Editing a nanobody against a cytochrome c domain-containing protein from Devosia elaeis

The target was the Devosia elaeis cytochrome c domain-containing protein: MALALAAAMLPLHAVWPGAAAMAGEAPSQEVFDAAYNLGRSSFSSNCASCHGANGEGDAGPSLVGNALLAKVNVVTETIIHGYSYMPPFGDVLTDAQVAAIATYIRNSWGNEYGFVSPEDAEAAR

The starting binder was this nanobody, numbered sequentially along its chain: DVQLQESGGGLVQAGGSLRLSCAASGSILSFSMVGWWRQAPGKEREFVARIWREENIALADSVKGRFTISIDSAENTLALQMNRLKPEDTAVYYCFALRRSSYWGQGTQVTVSS

Predicted structure:
Amino acid sequence: MALALAAAMLPLHAVWPGAAAMAGEAPSQEVFDAAYNLGRSSFSSNCASCHGANGEGDAGPSLVGNALLAKVNVVTETIIHGYSYMPPFGDVLTDAQVAAIATYIRNSWGNEYGFVSPEDAEAAR
Amino acid sequence: DVQLQESGGGLVQAGGSLRLSCAASGSILSFSMVGWWRQAPGKEREFVARIWREENIALADSVKGRFTISIDSAENTLALQMNRLKPEDTAVYYCFALRRSSYWGQGTQVTVSS
């Protein structure tokens, strides 16, 4: 019957970049680049209007060379729960998008802090 | 083009009240965030109050219990009710609105005399 085709098993074997980045392992370049690119587009859509298109700040603070971005939990918790006037994005962004944004900003504009996984974002919820 | 225009500023004695309004050229409800920032002479612009997605309100600690932010959808305005004003509240107050871009008003002066 078509229910057996619910075939819910059909998408089971897709190798997504996020799925390849196991906890405790450095991501492949492909996984990092996918997260970085998703982060760039997600930042442009959700963050740039306050932080500037190049992280330079406006209503929100500058992200350029920002040492607080080195702390994964600070970045992910701030995006998800908000802080002061920064609103909480936890209800509008997926864990993948939060992780991608965190990866993008932590590795742009003089920042070189590395990858953030969707599991890191989940932990901050 | 979004334009924001503040009104309601002026001179008031300490302990007094003022109500600021901000008119938007489009629907105020079309913005994901609206709010108020202020800037005193020689200081950086600082946060006062904002509404996120019409329901989530945040206020700066320095104004909690004295200021109230609201949207008047019938008048298509953002309001800031300022009570128990102090000389430290003296600043230019800017309306802020956020959609895909950020928009700032021209500012309205509030001066609180002791």
């Amino acid at each position: 019957m078509a229910l057996a085709l619910a075939a819910a098993m059909l998408p089971l074997h897709a190798v997504w970049p996020g799925a390849a980045a196991m906890a405790g392992e450095a991501p492949s370049q492909e996984v990092f680049d996918a997260a970085y690119n998703l982060g760039r587009s997600s930042f442009s859509s959700n963050c740039a209007s306050c932080h500037g298109a190049n992280g330079e700040g406006d209503a929100g603070p500058s992200l350029v060379g920002n040492a607080l971005l080195a702390k994964v939990n600070v970045v992910t918790e701030t995006i998800i729960h908000g802080y002061s006037y920064m609103p909480p994005f936890g209800d509008v962004l997926t864990d993948a998008q939060v992780a991608a944004i965190a990866t993008y900003i932590r590795n742009s504009w003089g920042n070189e802090y590395g990858f953030v996984s969707p599991e890191d974002a989940e932990a901050a919820r | 083009d979004v334009q924001l225009q503040e009104s309601g500023g002026g001179l008031v004695q300490a302990g007094g009240s003022l109500r600021l309004s901000c008119a938007a050229s489009g629907s105020i409800l079309s913005f994901s965030m609206v709010g108020w920032w202020r800037q005193a002479p020689g200081k950086e612009r600082e946060f006062v109050a904002r509404i996120w997605r019409e329901e989530n309100i945040a206020l700066a600690d320095s104004v909690k219990g004295r200021f109230t932010i609201s949207i008047d959808s019938a008048e298509n305005t953002l309001a800031l009710q300022m009570n128990r004003l102090k000389p430290e509240d003296t600043a230019v107050y800017y309306c802020f609105a956020l959609r895909r871009s950020s928009y700032w008003g021209q500012g309205t002066q509030v001066t609180v005399s002791s």

All structures and all effects of sequence changes were predicted by computation rather than measured.

Tyrosines in place of the binder's Trp52, Arg99 and Ser102 likely made it a far looser binder than the starting design, which served as the baseline. Trp52, in CDR2, had rested against the target's Pro87 and Phe89. In CDR3, Arg99 had grazed target Ser49, while Ser102 had hydrogen-bonded to that residue's backbone and to target Asp58. The variant could not be placed reliably on the target, and no single edit could be blamed.

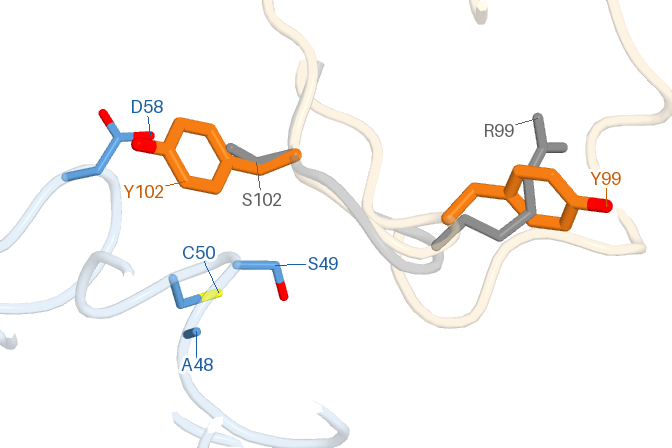
Tyrosines in place of Ser102 and Arg99, overlaid on the baseline pose, with old side chains gray, new ones orange and target Ala48, Ser49, Cys50 and Asp58 blue. Throughout, dashed lines are the polar contacts of just the one model drawn; the text goes by what most predictions agree on, which may be fewer bonds.

Once the binder had valine in place of Arg53, histidine in place of Phe96 and phenylalanine in place of Leu98, binding was expected to decrease sharply. Arg53, in CDR2, had brushed target Val92. In CDR3, Phe96 had lain against target Ala59, and Leu98 against the target's helical Ser49 and Cys50. No dependable pose emerged, but a more polar ring at 96 or added bulk at 98 may have spoiled the fit.

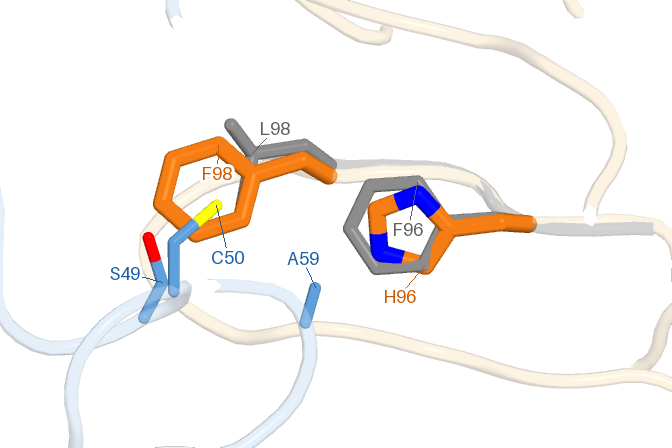
Phenylalanine in place of Leu98 and histidine in place of Phe96, overlaid on the baseline pose beside target Ser49, Cys50 and Ala59.

For the variant with serine in place of Glu55, alanine in place of Leu98 and glycine in place of Arg100, predicted affinity increased. Position 55 made no lasting contact before or after, and Ala98 and Gly100 only skimmed the target around Ser49. Yet other binder residues gained packing: framework Trp37 against target Ala59, Phe96 against target Cys50, and Ser102 against target Ser49. Smaller CDR3 side chains may have let their neighbours settle closer. All three edits entered the baseline.

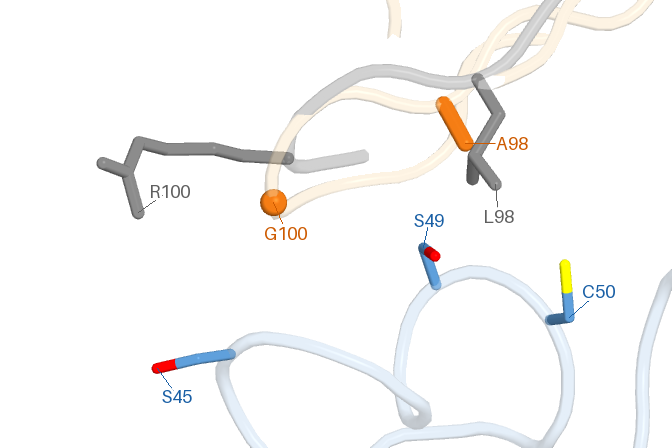
Alanine in place of Leu98 and glycine in place of Arg100, near target Ser45, Ser49 and Cys50.

In silico, proline in place of Arg53, tyrosine in place of Asn56 and arginine in place of Phe96 greatly lowered affinity. In the baseline, Arg53 leaned on target Val92, Asn56 grazed target Pro88, and Phe96 covered target Cys50 and Ala59. The variant had no trustworthy pose. Burying a charge against that nonpolar pair would plausibly be costly, although proline might also have distorted CDR2.

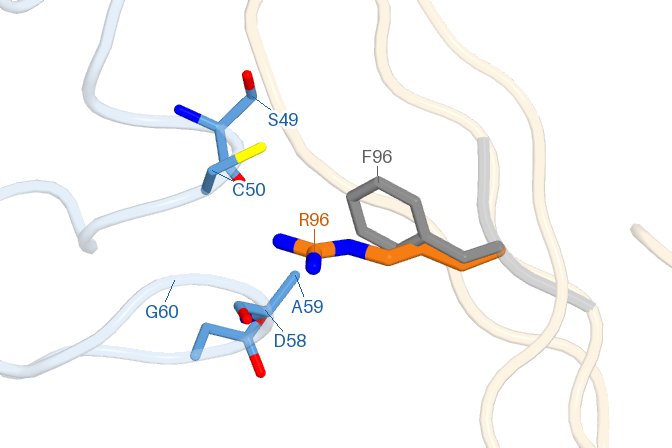
Arginine in place of Phe96, overlaid on the baseline pose near target Cys50, Asp58 and Ala59.

With histidine in place of Arg50, glutamine in place of Ala98 and tyrosine in place of Gly100, modelled binding weakened severely. The binder's Arg50, in CDR2, had lain along target Tyr85 and hydrogen-bonded to its backbone. Histidine may have been too short to make that bond, and the other edits put bulk back into CDR3, but the new pose was too uncertain to confirm either explanation.

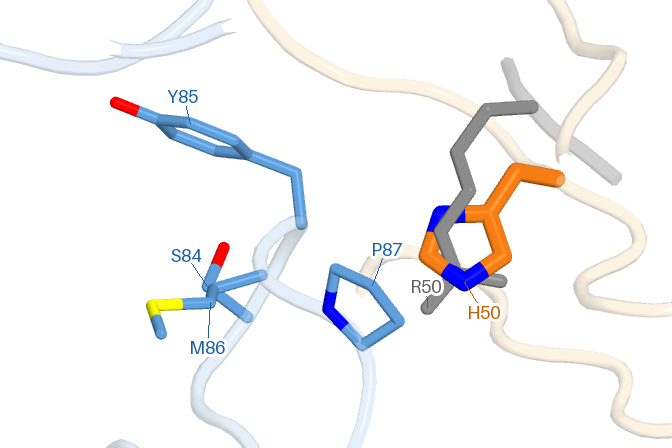
Histidine in place of Arg50, beside target Ser84, Tyr85, Met86 and Pro87.

Isoleucine in place of Arg53, threonine in place of Ser101 and leucine in place of Ser102 likely made the nanobody a much looser binder. Ser101 had only brushed target Ser49, whereas Ser102 had nestled against it and bonded to its backbone. Leucine is larger than serine and has no hydroxyl, so crowding there was one possible cause, though no convincing complex was obtained.

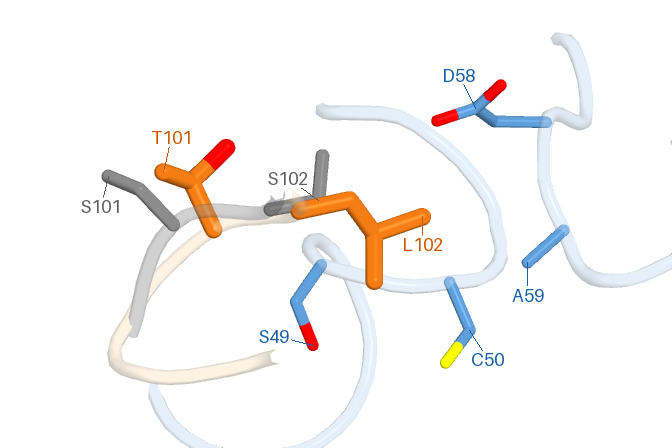
Leucine in place of Ser102 and threonine in place of Ser101, overlaid on the baseline pose near target Ser49, Cys50, Asp58 and Ala59.

Once alanine stood in place of Gly100, binding was expected to increase over the baseline. The alanine itself made only glancing contact with target Ser44 and Ser49, but the backbone of the binder's neighbouring Arg99 gained a hydrogen bond to target Ser49. Alanine allows fewer backbone conformations than glycine, so it may have steadied the loop while adding little bulk. The edit was carried forward.

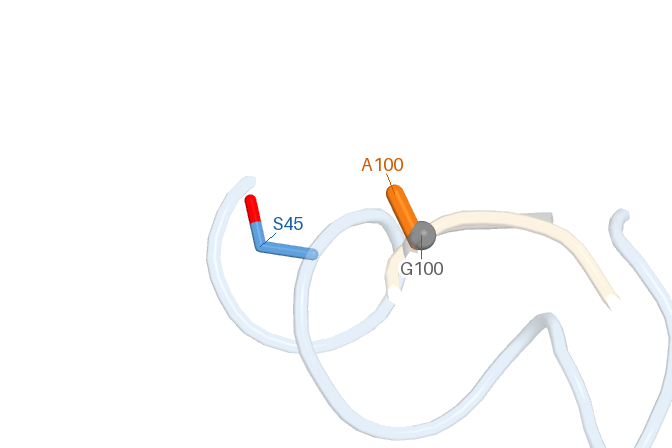
Alanine in place of Gly100, near target Ser45.

The computed affinity of the variant with proline in place of Asn56 decreased. The asparagine, in CDR2, had lightly touched target Pro88, and the proline made no consistent contact. So faint a contact hardly explained the loss, and proline's constraint on the loop backbone may have mattered more.

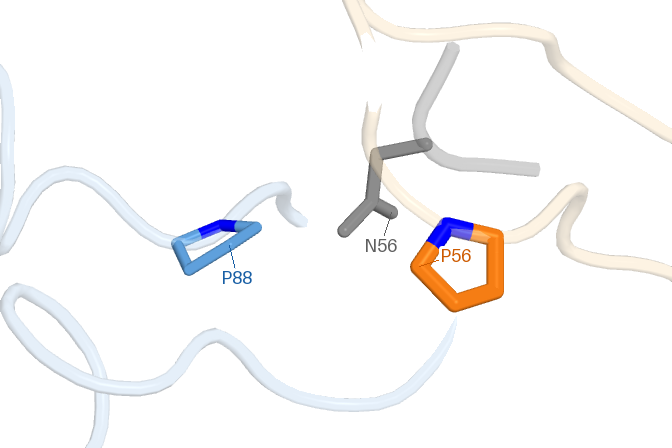
Proline in place of Asn56, near target Pro88.

In silico, glutamine in place of Ser102 lowered affinity steeply. The longer side chain gave up target Ser49 and instead lay against target Asp58, hydrogen-bonding to it and to the backbone of target Ala59. Meanwhile, the binder's Phe96 lost its packing against target Cys50, and framework Trp104 lost its hydrogen bond to target Asp58. The new bonds apparently could not repay the disturbance around them.

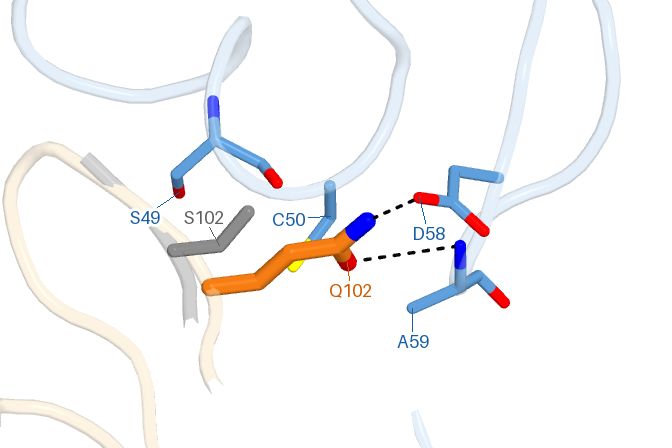
Glutamine in place of Ser102, among target Ser49, Cys50, Asp58 and Ala59.

With glycine in place of Ser30, methionine in place of Ser32 and glycine in place of Ser102, predicted binding improved. In CDR1, position 30 still had no regular contact, while Met32 just reached target Val92. Gly102 gave up the serine's hydrogen bond and merely grazed target Ser49. These contacts did not explain the gain, but they suggested that the bond was dispensable. All three edits joined the baseline.

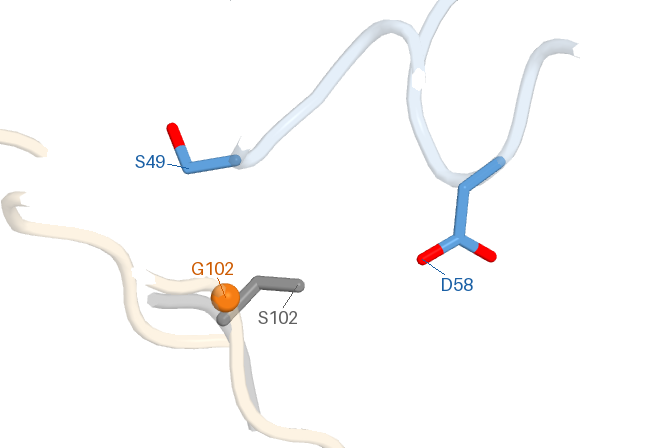
Glycine in place of Ser102, near target Ser49 and Asp58.

Glutamate in place of Phe96 likely made the binder far looser than the baseline. The phenyl ring had covered target Cys50 and Ala59, and without it no reliable pose was found. Because this edit came alone, it tied the loss to position 96. Glutamate probably offered too little nonpolar surface, and its charge may also have been repelled by the target's nearby Asp58.

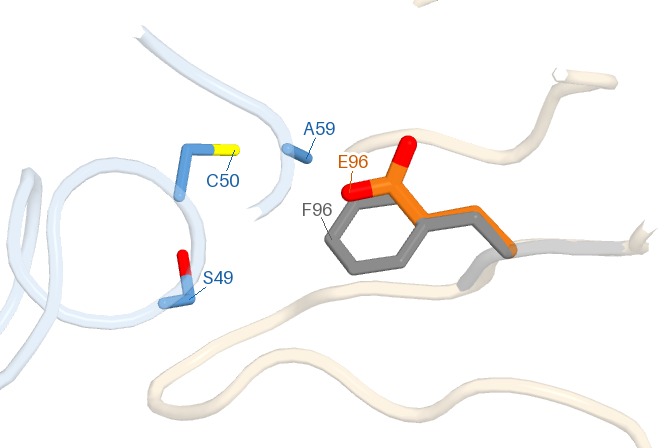
Glutamate in place of Phe96, overlaid on the baseline pose beside target Ser49, Cys50 and Ala59.

Once proline stood in place of Trp52, binding was expected to fall drastically. The tryptophan had spread across target Pro87, Pro88 and Phe89 and hydrogen-bonded to the backbone of Pro88. Aromatic rings stack well against prolines, and this edit removed the aromatic face while restricting the CDR2 backbone. Either change could explain why the variant had no well-defined pose.

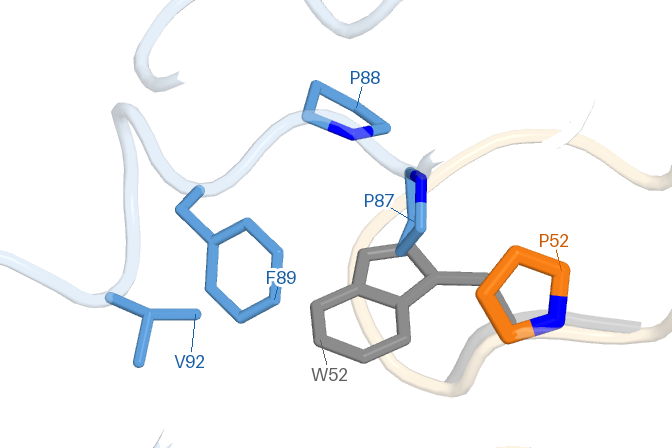
Proline in place of Trp52, overlaid on the baseline pose beside target Pro87, Pro88, Phe89 and Val92.

For the variant with phenylalanine in place of Trp52, predicted affinity was roughly maintained. The smaller ring still lay across target Pro87, Pro88 and Phe89 but could not donate the hydrogen bond. The binder's Met32 gained packing against target Phe89, while its Met33 lost packing against target Cys50. Aromatic packing thus seemed to matter more than the bond at position 52. The baseline kept tryptophan.

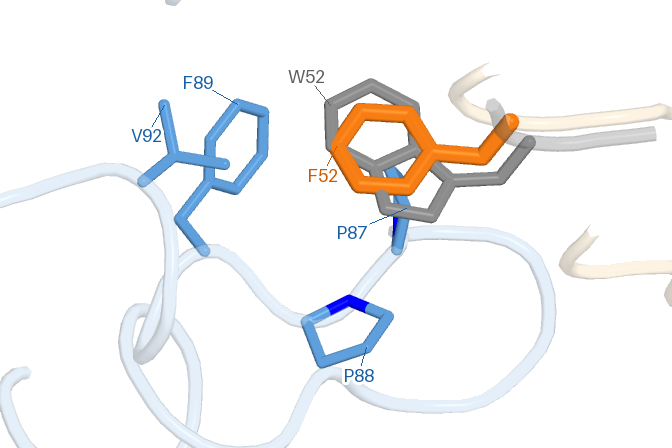
Phenylalanine in place of Trp52, beside target Pro87, Pro88, Phe89 and Val92.

In silico, histidine in place of Arg53 lowered affinity. Arginine had rested on target Val92, which histidine scarcely reached, and the binder's Met33 lost its packing against target Cys50. Arginine's long hydrocarbon stem can serve as a nonpolar surface, and it probably suited the valine better than a short polar ring did.

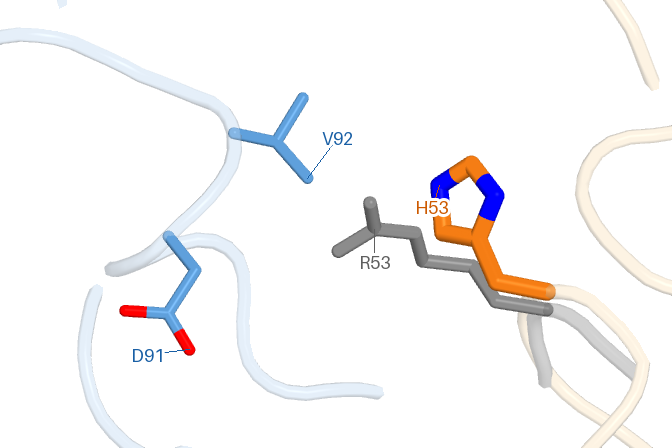
Histidine in place of Arg53, near target Asp91 and Val92.

With glycine in place of Arg53, leucine in place of Phe96 and serine in place of Gly102, computed binding weakened greatly. The pose became uncertain. Serine at 102 had been tolerated in earlier baselines, so the likelier causes were the loss of the side chain that met target Val92 and of the flat ring over target Cys50 and Ala59. Their effects could not be separated.

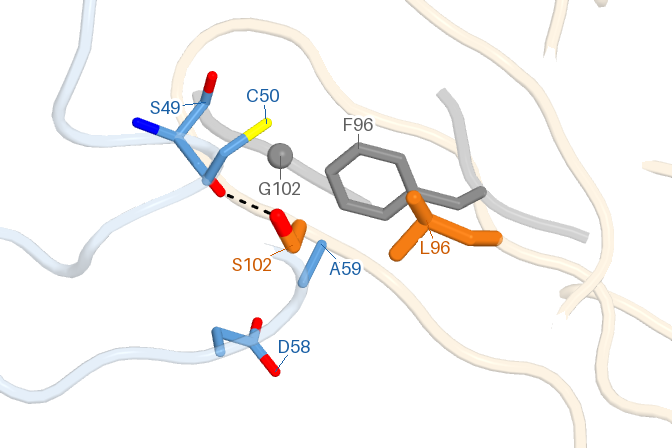
Leucine in place of Phe96 and serine in place of Gly102, near target Ser49, Cys50, Asp58 and Ala59.

Aspartate in place of Arg53, alanine in place of Ser101 and tryptophan in place of Gly102 likely produced a much looser binder. No credible pose was available to show why. Aspartate lacks the long stem that could lie against target Val92, and tryptophan may have found no room where Gly102, like Ser101, had skimmed target Ser49.

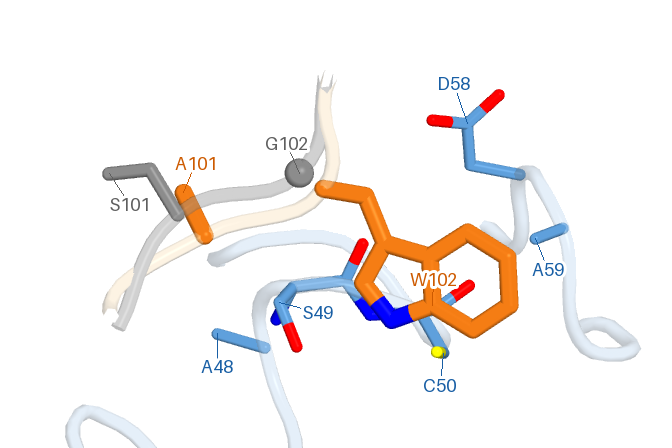
Tryptophan in place of Gly102 and alanine in place of Ser101, overlaid on the baseline pose near target Ser49, Cys50, Asp58 and Ala59.

Once the binder had lysine in place of Phe96, asparagine in place of Ser101 and arginine in place of Gly102, binding was expected to drop far below the baseline. Although target Asp58 offered a nearby partner for positive charges, the variant could not be positioned with confidence. Any attraction was presumably outweighed by losing the ring over target Cys50 and Ala59, or by crowding beside target Ser49.

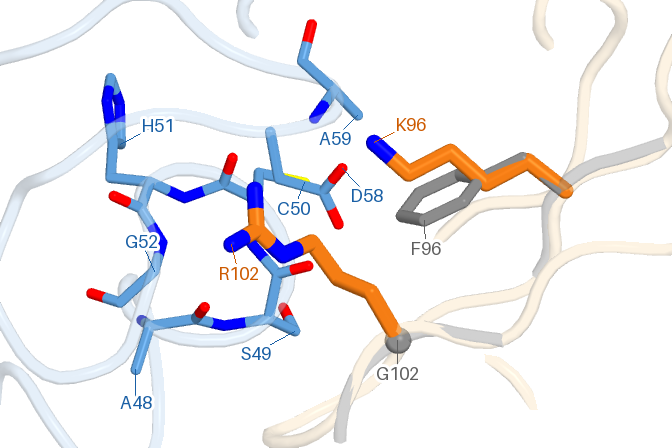
Arginine in place of Gly102 and lysine in place of Phe96, overlaid on the baseline pose near target Ser49, Cys50, Asp58 and Ala59.

For the variant with tyrosine in place of Phe96, isoleucine in place of Ala98 and valine in place of Ala100, modelled affinity decreased sharply. Tyr96 stayed against target Ala59 and hydrogen-bonded to the backbone of target Ser49, but no longer covered target Cys50. Ile98 pressed against target Ser49, which Val100 only brushed. The binder's Met33 lost its packing against target Cys50 and Pro87, and its Arg99 lost the backbone bond to target Ser49. Together, the larger side chains may have wedged the surfaces apart.

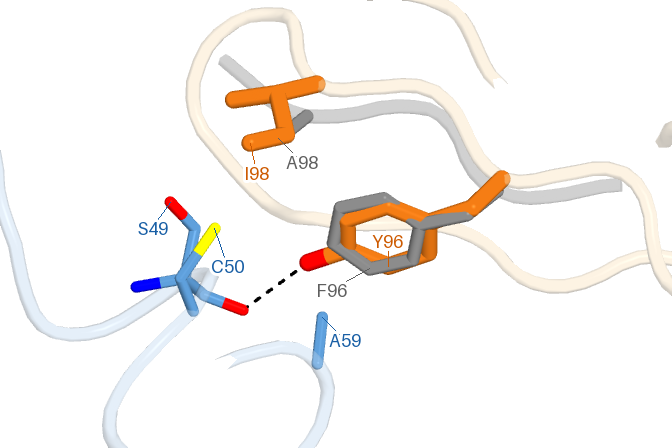
Tyrosine in place of Phe96 and isoleucine in place of Ala98, beside target Ser49, Cys50 and Ala59.

The best design overall differed from the start at Gly30, Met32, Ser55, Ala98, Ala100 and Gly102. It was predicted to bind far better than the starting nanobody, through a confidently modelled interface.

Its sequence was: DVQLQESGGGLVQAGGSLRLSCAASGSILGFMMVGWWRQAPGKEREFVARIWRESNIALADSVKGRFTISIDSAENTLALQMNRLKPEDTAVYYCFAARASGYWGQGTQVTVSS

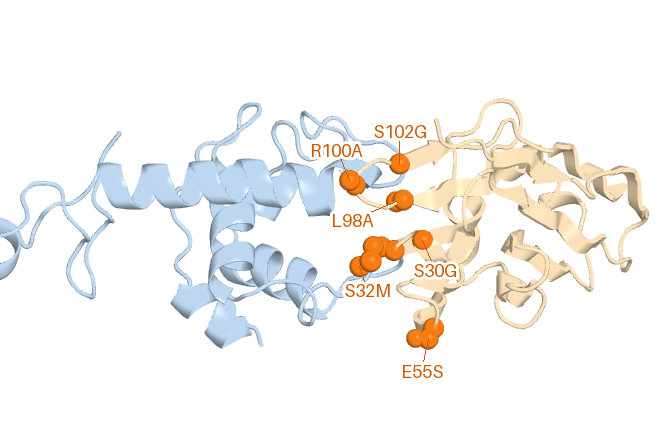
The whole final complex, with the target pale blue, the binder pale orange and the side chains that differ from the start shown as orange spheres.

The predictions favored a binder with two aromatic anchors. One was phenylalanine at 96, over target Cys50 and Ala59; every variant that replaced it fared far worse, although only glutamate was tested alone. The other was tryptophan or phenylalanine at 52, across target Pro87, Pro88 and Phe89. Around these, the binder's Arg53 supplied a long side chain for target Val92, its Arg50 bonded to the backbone of target Tyr85, and its Met33 bridged target Cys50 and Pro87. Framework residues, never edited, completed the modelled interface: Trp37 and Phe47 met target Tyr85, Arg45 formed a salt bridge with target Asp58, and Trp104 engaged target Asp58 and Ala59.

Where CDR3 faced the target around Ser49, the predictions favored small residues: alanine at 98 and 100 and glycine at 102, with only the benefit of Ala100 shown in isolation. They argued against bulk in that stretch, charge at 96, and proline at 52 or 56, and against new hydrogen bonds gained at the expense of the surrounding packing.